# Mutating a nanobody against an archaeal PIN-family protein

The target was a putative PIN-family toxin from an archaeal toxin-antitoxin system.

Target sequence: MRVVVDTNVLISALVGHGKPRRLLTELLERHQIVSSPQMLAEFVEVMSREKFAEVGRSRLASFLSILVRRATIVSVKHTRRVIAQDPEDDMVLSTALKASASCIVSGDEHLLGLKSFRGVKIVTVEEMLETLGPRTAAS

Starting nanobody: QLQLVESGGGLVQAGGSMRLSCAASGFIRISSIGWHRQAPGKQRELVAKIERGKTDYDDSVKGRFTISRDNTKNTVYLQMNSLKVEDTAVYYCAAQPRYSPFGLVYWGQGTQVTVSS

Predicted structure:
Amino acid sequence: MRVVVDTNVLISALVGHGKPRRLLTELLERHQIVSSPQMLAEFVEVMSREKFAEVGRSRLASFLSILVRRATIVSVKHTRRVIAQDPEDDMVLSTALKASASCIVSGDEHLLGLKSFRGVKIVTVEEMLETLGPRTAAS
Amino acid sequence: QLQLVESGGGLVQAGGSMRLSCAASGFIRISSIGWHRQAPGKQRELVAKIERGKTDYDDSVKGRFTISRDNTKNTVYLQMNSLKVEDTAVYYCAAQPRYSPFGLVYWGQGTQVTVSS
């Protein structure tokens, strides 16, 4: 399954120990994360803020190295209009379309409110974990 | 980074109209964007903003000013009608980026609006 992981979920997976981290681990091991340079740039910019200074540059760099090695990175053309209501989400939706993703996982209520876009489902972390199902064997 | 560039300010007679523009550039999604103003000797105050599609206006401009956003551009407009001398101020475009809960705001350099009687 090809899955776009929104910035808010990447942040929660890096800084926390809950369902977002469990989801990211499952996606890295058994599925395909897809992203774009613009989405990765947003993640890096947010993690550079003082609020996240205690994470440290080494941990951030290690996390990014894993993402870059394991994710499929697609090039997204600038200025393509995807949604009329919130053009800020055009980059995430364009990434999903370009990469032929099945899902976008996000915690953003406005993006989740779409439910789907051109065959791409937009789901919460919990909904994504339910879709992937419980682990059935030790791998 | 996020950069904001204002344009459209100048001199206008009382009762007149003016439109300000703010072009935003960068890869960071924003949670709100709008306009503040600072009159001589006064503190900077909110004029109008758009936050995730919802508009908010200061009471002193409600009904006279309209904030809007071009959905195909990263540009926000302030249409100012029925201008009064007390609307004279430096107008600043301001944007709050996403995932920034405590006061991170990107500011433009400002554009002067002068309303003459």

All structures and binding changes here came from computational modelling, and none was measured.

## CDR3 at the target surface

The first step, P97T, was predicted to reduce binding relative to the starting design, which remained the baseline. The binder's P97 had rested against target R49, and the threonine variant could not be placed reliably. Proline's rigidity may have helped shape CDR3.

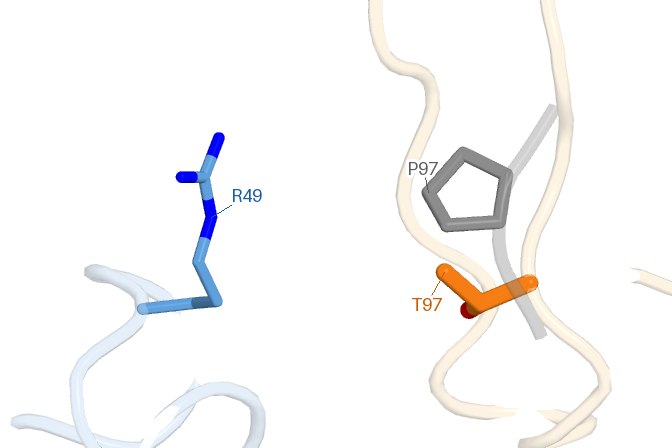
P97T beside target R49, with the old side chain gray, the new one orange and the target blue. Dashes in these pictures mark polar contacts in a single prediction; some don't hold up in repeat predictions, and the text doesn't count them.

The binder bearing P97G was also expected to stick less well than the baseline. Glycine removed the ring that met target R49, and no convincing complex emerged, again suggesting that this version of the loop needed restraint.

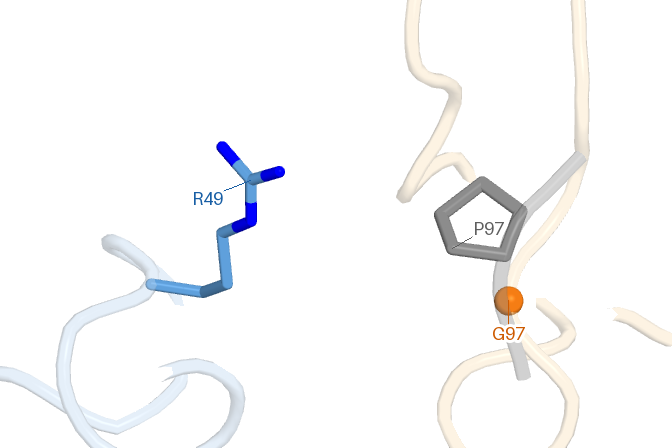
P97G beside target R49.

With Y99P, predicted affinity decreased. The binder's tyrosine had lain against target T7, N8, I11 and V46, a patch that proline is probably too small to cover. The variant's position on the target was uncertain.

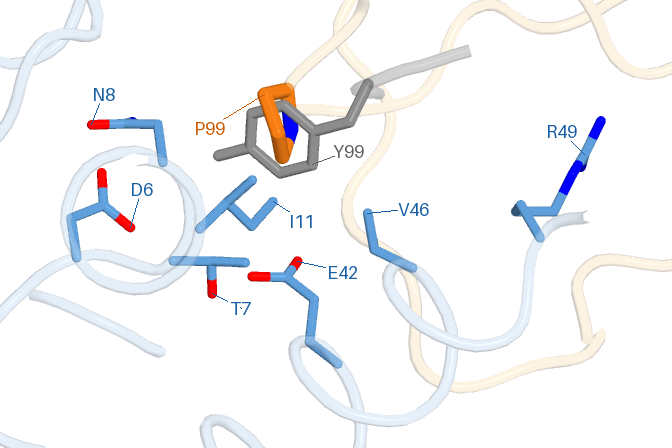
Y99P with target residues including T7, N8, I11 and V46.

## CDR1, the acidic helix and the CDR3 tip

What I28V did to modelled binding was improve it, and this became the baseline. The binder's I28 had only grazed target E42, E45, R49 and E88, whereas valine settled against E42, E45 and V46. The smaller side chain plausibly let CDR1 sit closer to that helix. Binder F27 gained a backbone hydrogen bond to target E45, although binder Y106 lost its bond to the same glutamate.

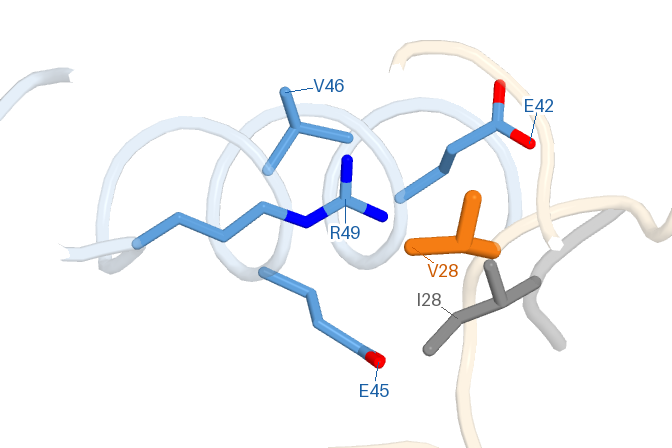
I28V with target E42, E45, V46 and R49.

The binder carrying F102Y/G103S was predicted to hold on better than the baseline, and both mutations were kept. Each added a hydroxyl to CDR3, but neither position touched the target consistently before or after, so the contacts did not explain the gain.

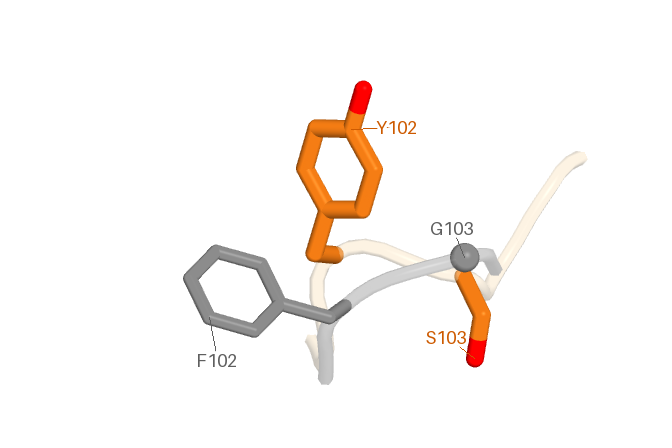
F102Y/G103S, with no target residue near enough to draw.

With R29K, computed affinity fell far below the baseline. The binder's R29 had formed salt bridges with target D6, E42 and D89 and leaned on E88 and M91. Lysine kept the charge, yet gave no dependable binding mode. This acidic cluster probably suited arginine's broad guanidinium group, which can engage several carboxylates at once.

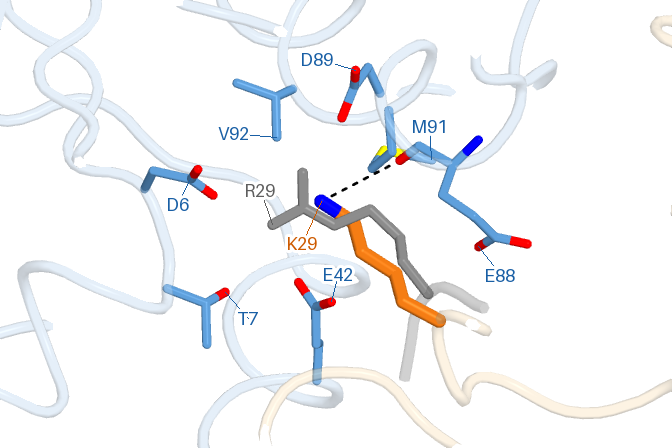
R29K with target residues including D6, E42, E88 and D89.

The predicted effect of P97T/S100G was to improve binding, and the pair was carried forward. Both of the binder's old residues had only brushed target R49; now T97 had no regular partner and G100 skimmed target N8. The binder shifted, gaining backbone hydrogen bonds from its L2 and V28 to target E45, while its R29 lost the bridge to target D89. P97T alone had hurt the starting design, so the glycine or the intervening mutations may have changed what the loop could accommodate.

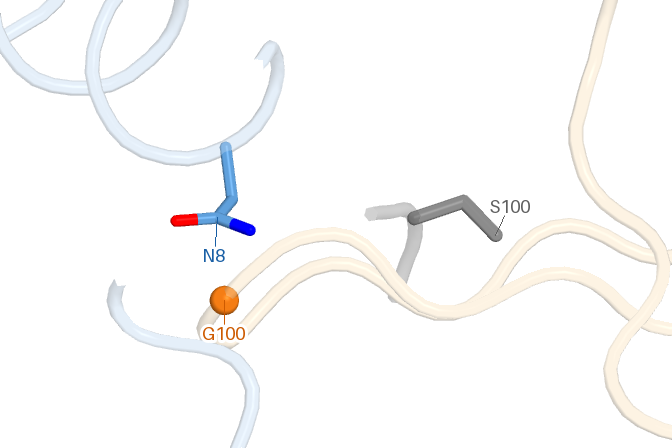
S100G near target N8, with the old binder laid onto the new pose.

## CDR2 and the aspartate cluster

The binder bearing R52P was modelled as sticking less well than the baseline. Its arginine had bridged target D86, D89 and D108 and hydrogen bonded to H110. Proline kept none of these contacts, and the binder moved toward target V82 and I83, presumably having lost an electrostatic anchor.

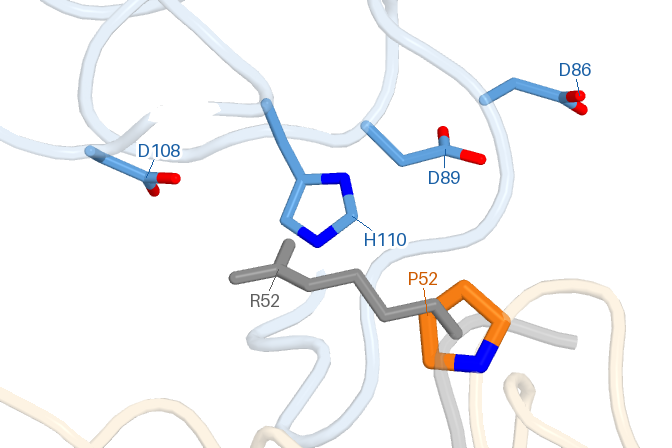
R52P with target D86, D89, D108 and H110.

With R52E/S103G, predicted affinity dropped sharply, and no trustworthy placement was found. Glutamate would face the same three target aspartates with a like charge, making repulsion a likely cause. However, binder S103 had by then acquired a backbone hydrogen bond to target K51, so its replacement may also have mattered.

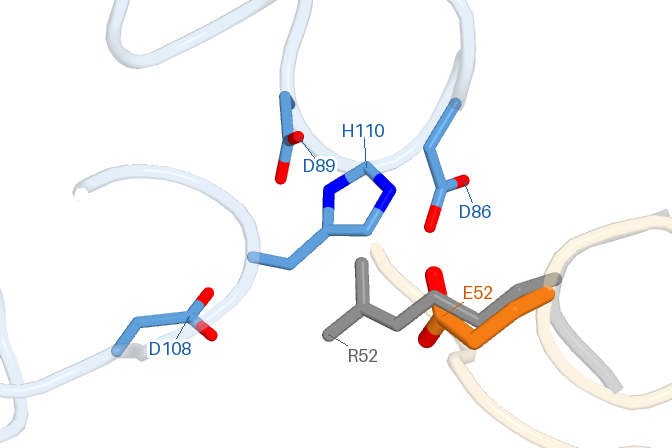
R52E laid onto the earlier design's pose, with target D86, D89, D108 and H110.

## The CDR3 flank and contacts across the loops

V105D improved computed binding and joined the baseline. Valine and aspartate made the same backbone hydrogen bond to target R49, while binder V28 lost its bond to target E45, so the contacts offered no clear explanation. A negative charge may have suited the nearby basic target residues R49 and K51, though no salt bridge appeared.

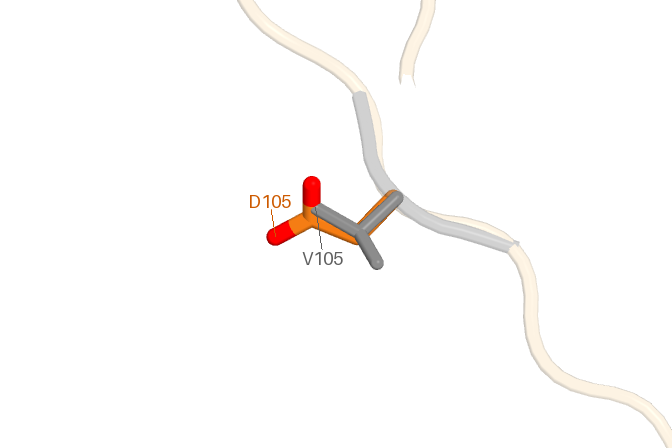
V105D, with no target residue near enough to draw.

The binder carrying R29Y/Y99T was expected to stick far less well than the baseline. Its Y29 lacked the salt bridges to target D6 and E42 and lay against D89, D90 and M91 in a shifted complex. Its T99 still reached target T7 and E42, but no longer N8, I11 or V46. Either the lost charge or the lost aromatic surface could have been costly.

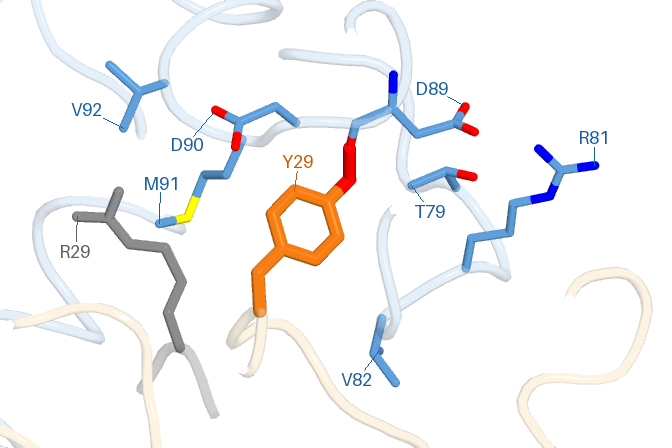
R29Y with target residues including V82, D89, D90 and M91.

With G100S/P101K, modelled affinity decreased. Binder K101 gained a backbone hydrogen bond to target K51 as binder S103 lost one, and S100 found no lasting partner. The binder's R98 picked up salt bridges to target D86 and D89, but its Y99 came away from target N8 and I11. The new ion pairs apparently did not repay that rearrangement.

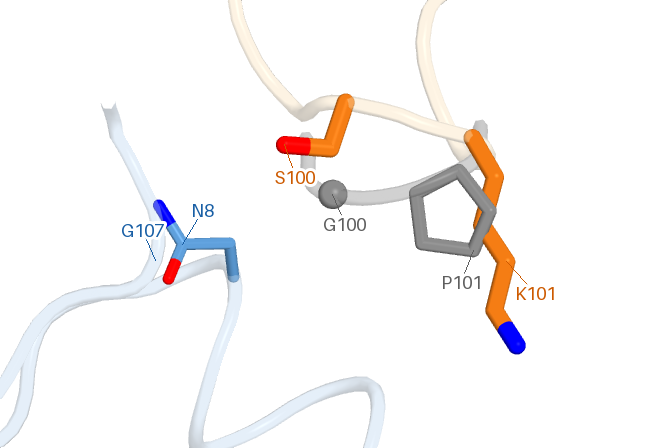
G100S/P101K with target N8 and G107.

What F27W did to predicted binding was reduce it. Tryptophan preserved phenylalanine's contacts with target A41, E42 and E45 and also reached Q38, while binder Y102 met target K51. These additions did not account for the decline, though the larger ring may have fitted the helix surface awkwardly.

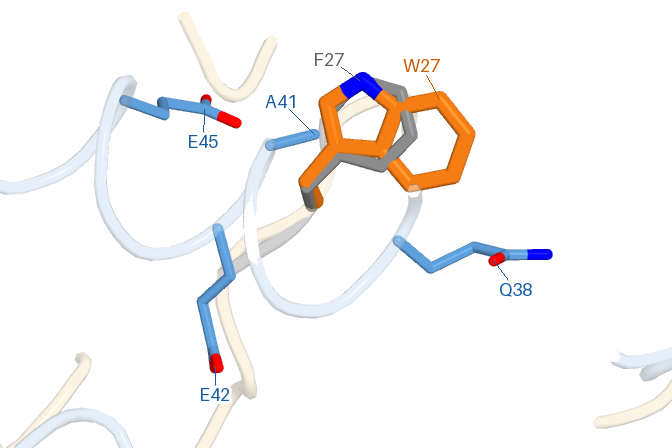
F27W with target Q38, A41, E42 and E45.

The binder bearing V28I/G100S, which restored two starting residues, was predicted to hold on far worse than the baseline. Its residue 28 still lay against target E45, and residue 100 still grazed target N8. Elsewhere, binder F27 and D105 lost their backbone hydrogen bonds to target E45 and R49, respectively, and binder Y99 left target N8. Small changes seemed to have spread through both loops, though neither mutation could be blamed alone.

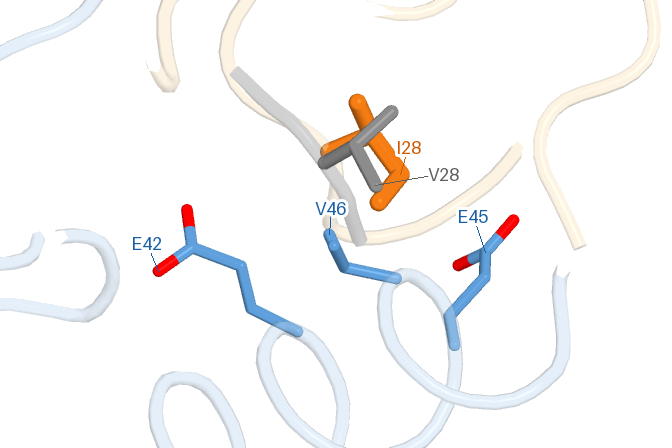
V28I with target E42, E45 and V46.

With G26N/R52Y, computed affinity fell steeply. Binder Y52 stayed against target H110 but, being neutral, could not replace the aspartate salt bridges. The complex shifted: binder residue 26 brushed target R81 instead of E45, and binder F27 lost its hold on target A41, E42 and E45. This fitted a need for arginine in CDR2, although G26N may have contributed.

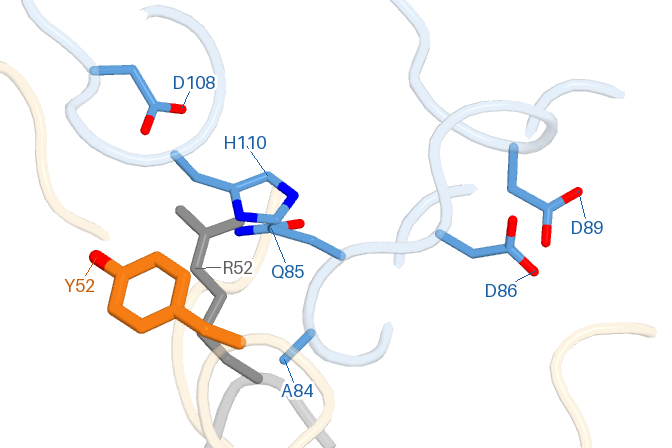
R52Y with target residues including D86, D89, D108 and H110.

The modelled effect of V28N/Y99R was a large reduction in binding, with no credible arrangement of the complex. Binder V28 had rested on target E45, while binder Y99 had covered target T7, N8, I11 and V46 and hydrogen bonded to E42. A polar amide and a flexible charged chain were probably poor substitutes for that close packing.

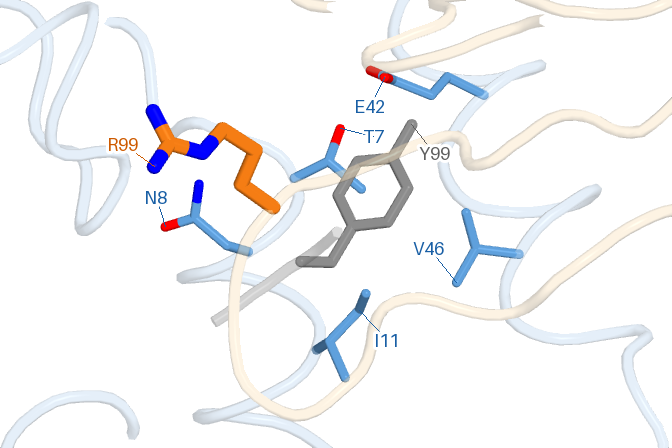
Y99R laid onto the earlier design's pose, with target T7, N8, I11, E42 and V46.

The binder carrying V28I/D105V was expected to stick less well than the baseline. The two positions kept their respective contacts with target E45 and R49. However, the backbone hydrogen bond to target E45 passed from binder F27 to Q1, and binder Y102 lost touch with target V15. The decline agreed with the earlier steps in which I28V and V105D had each helped alone.

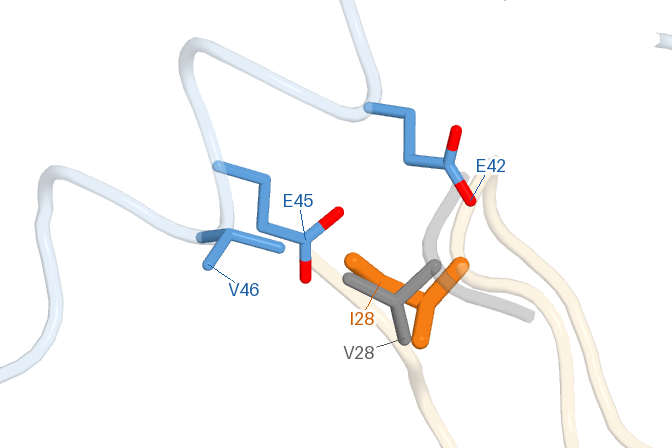
V28I beside target E42, E45 and V46.

With V28N/I30R, predicted affinity decreased greatly. Binder I30 had made a backbone hydrogen bond to target E88; R30 instead bridged target D6 and E42, the baseline partners of binder R29. The binder shifted, its N28 only grazed target E42, and its F27 came off target A41 and E42. Adjacent arginines may have competed for one acidic site, though the loss of valine could also have mattered.

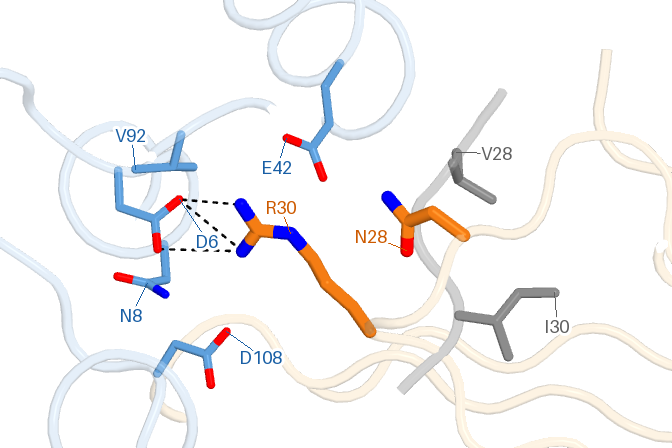
V28N/I30R with target residues including D6, N8 and E42, and the old binder laid onto the new pose.

## The whole interface

The best design carried I28V/P97T/S100G/F102Y/G103S/V105D. It was predicted to bind far better than the start, with moderate confidence in the modelled interface.

Final sequence: QLQLVESGGGLVQAGGSMRLSCAASGFVRISSIGWHRQAPGKQRELVAKIERGKTDYDDSVKGRFTISRDNTKNTVYLQMNSLKVEDTAVYYCAAQTRYGPYSLDYWGQGTQVTVSS

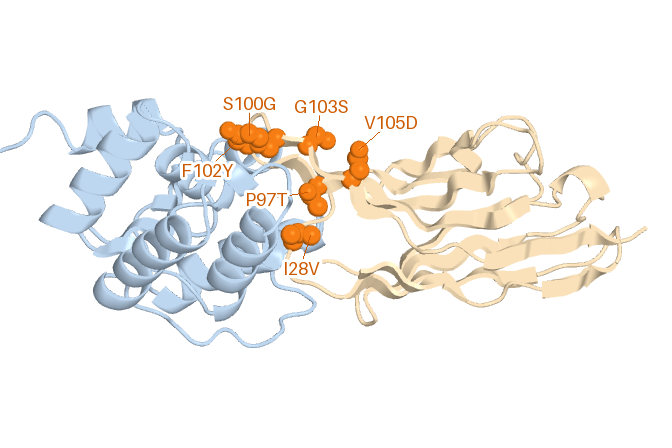
The final complex, with the target pale blue, the binder pale orange and the changed side chains as orange spheres.

The predictions favored two arginine anchors on the binder: R29 against target D6 and E42, and R52 against target D86, D89 and D108. In CDR1 they favored modestly sized hydrophobic residues, F27 and V28, along the target helix bearing A41, E42 and E45.

In CDR3, they favored an aromatic Y99 over target T7, N8, I11 and V46, a flexible G100 in company with T97, and an acidic D105. Binder Y102 ended up against target I11, V15 and F52, and binder L104 against target V46, R49, K51 and F52, though neither was tested alone.

The changes to avoid, by these predictions, were replacing either arginine anchor (even with lysine at 29), enlarging binder residues 27 or 28, and giving up the ring at 99.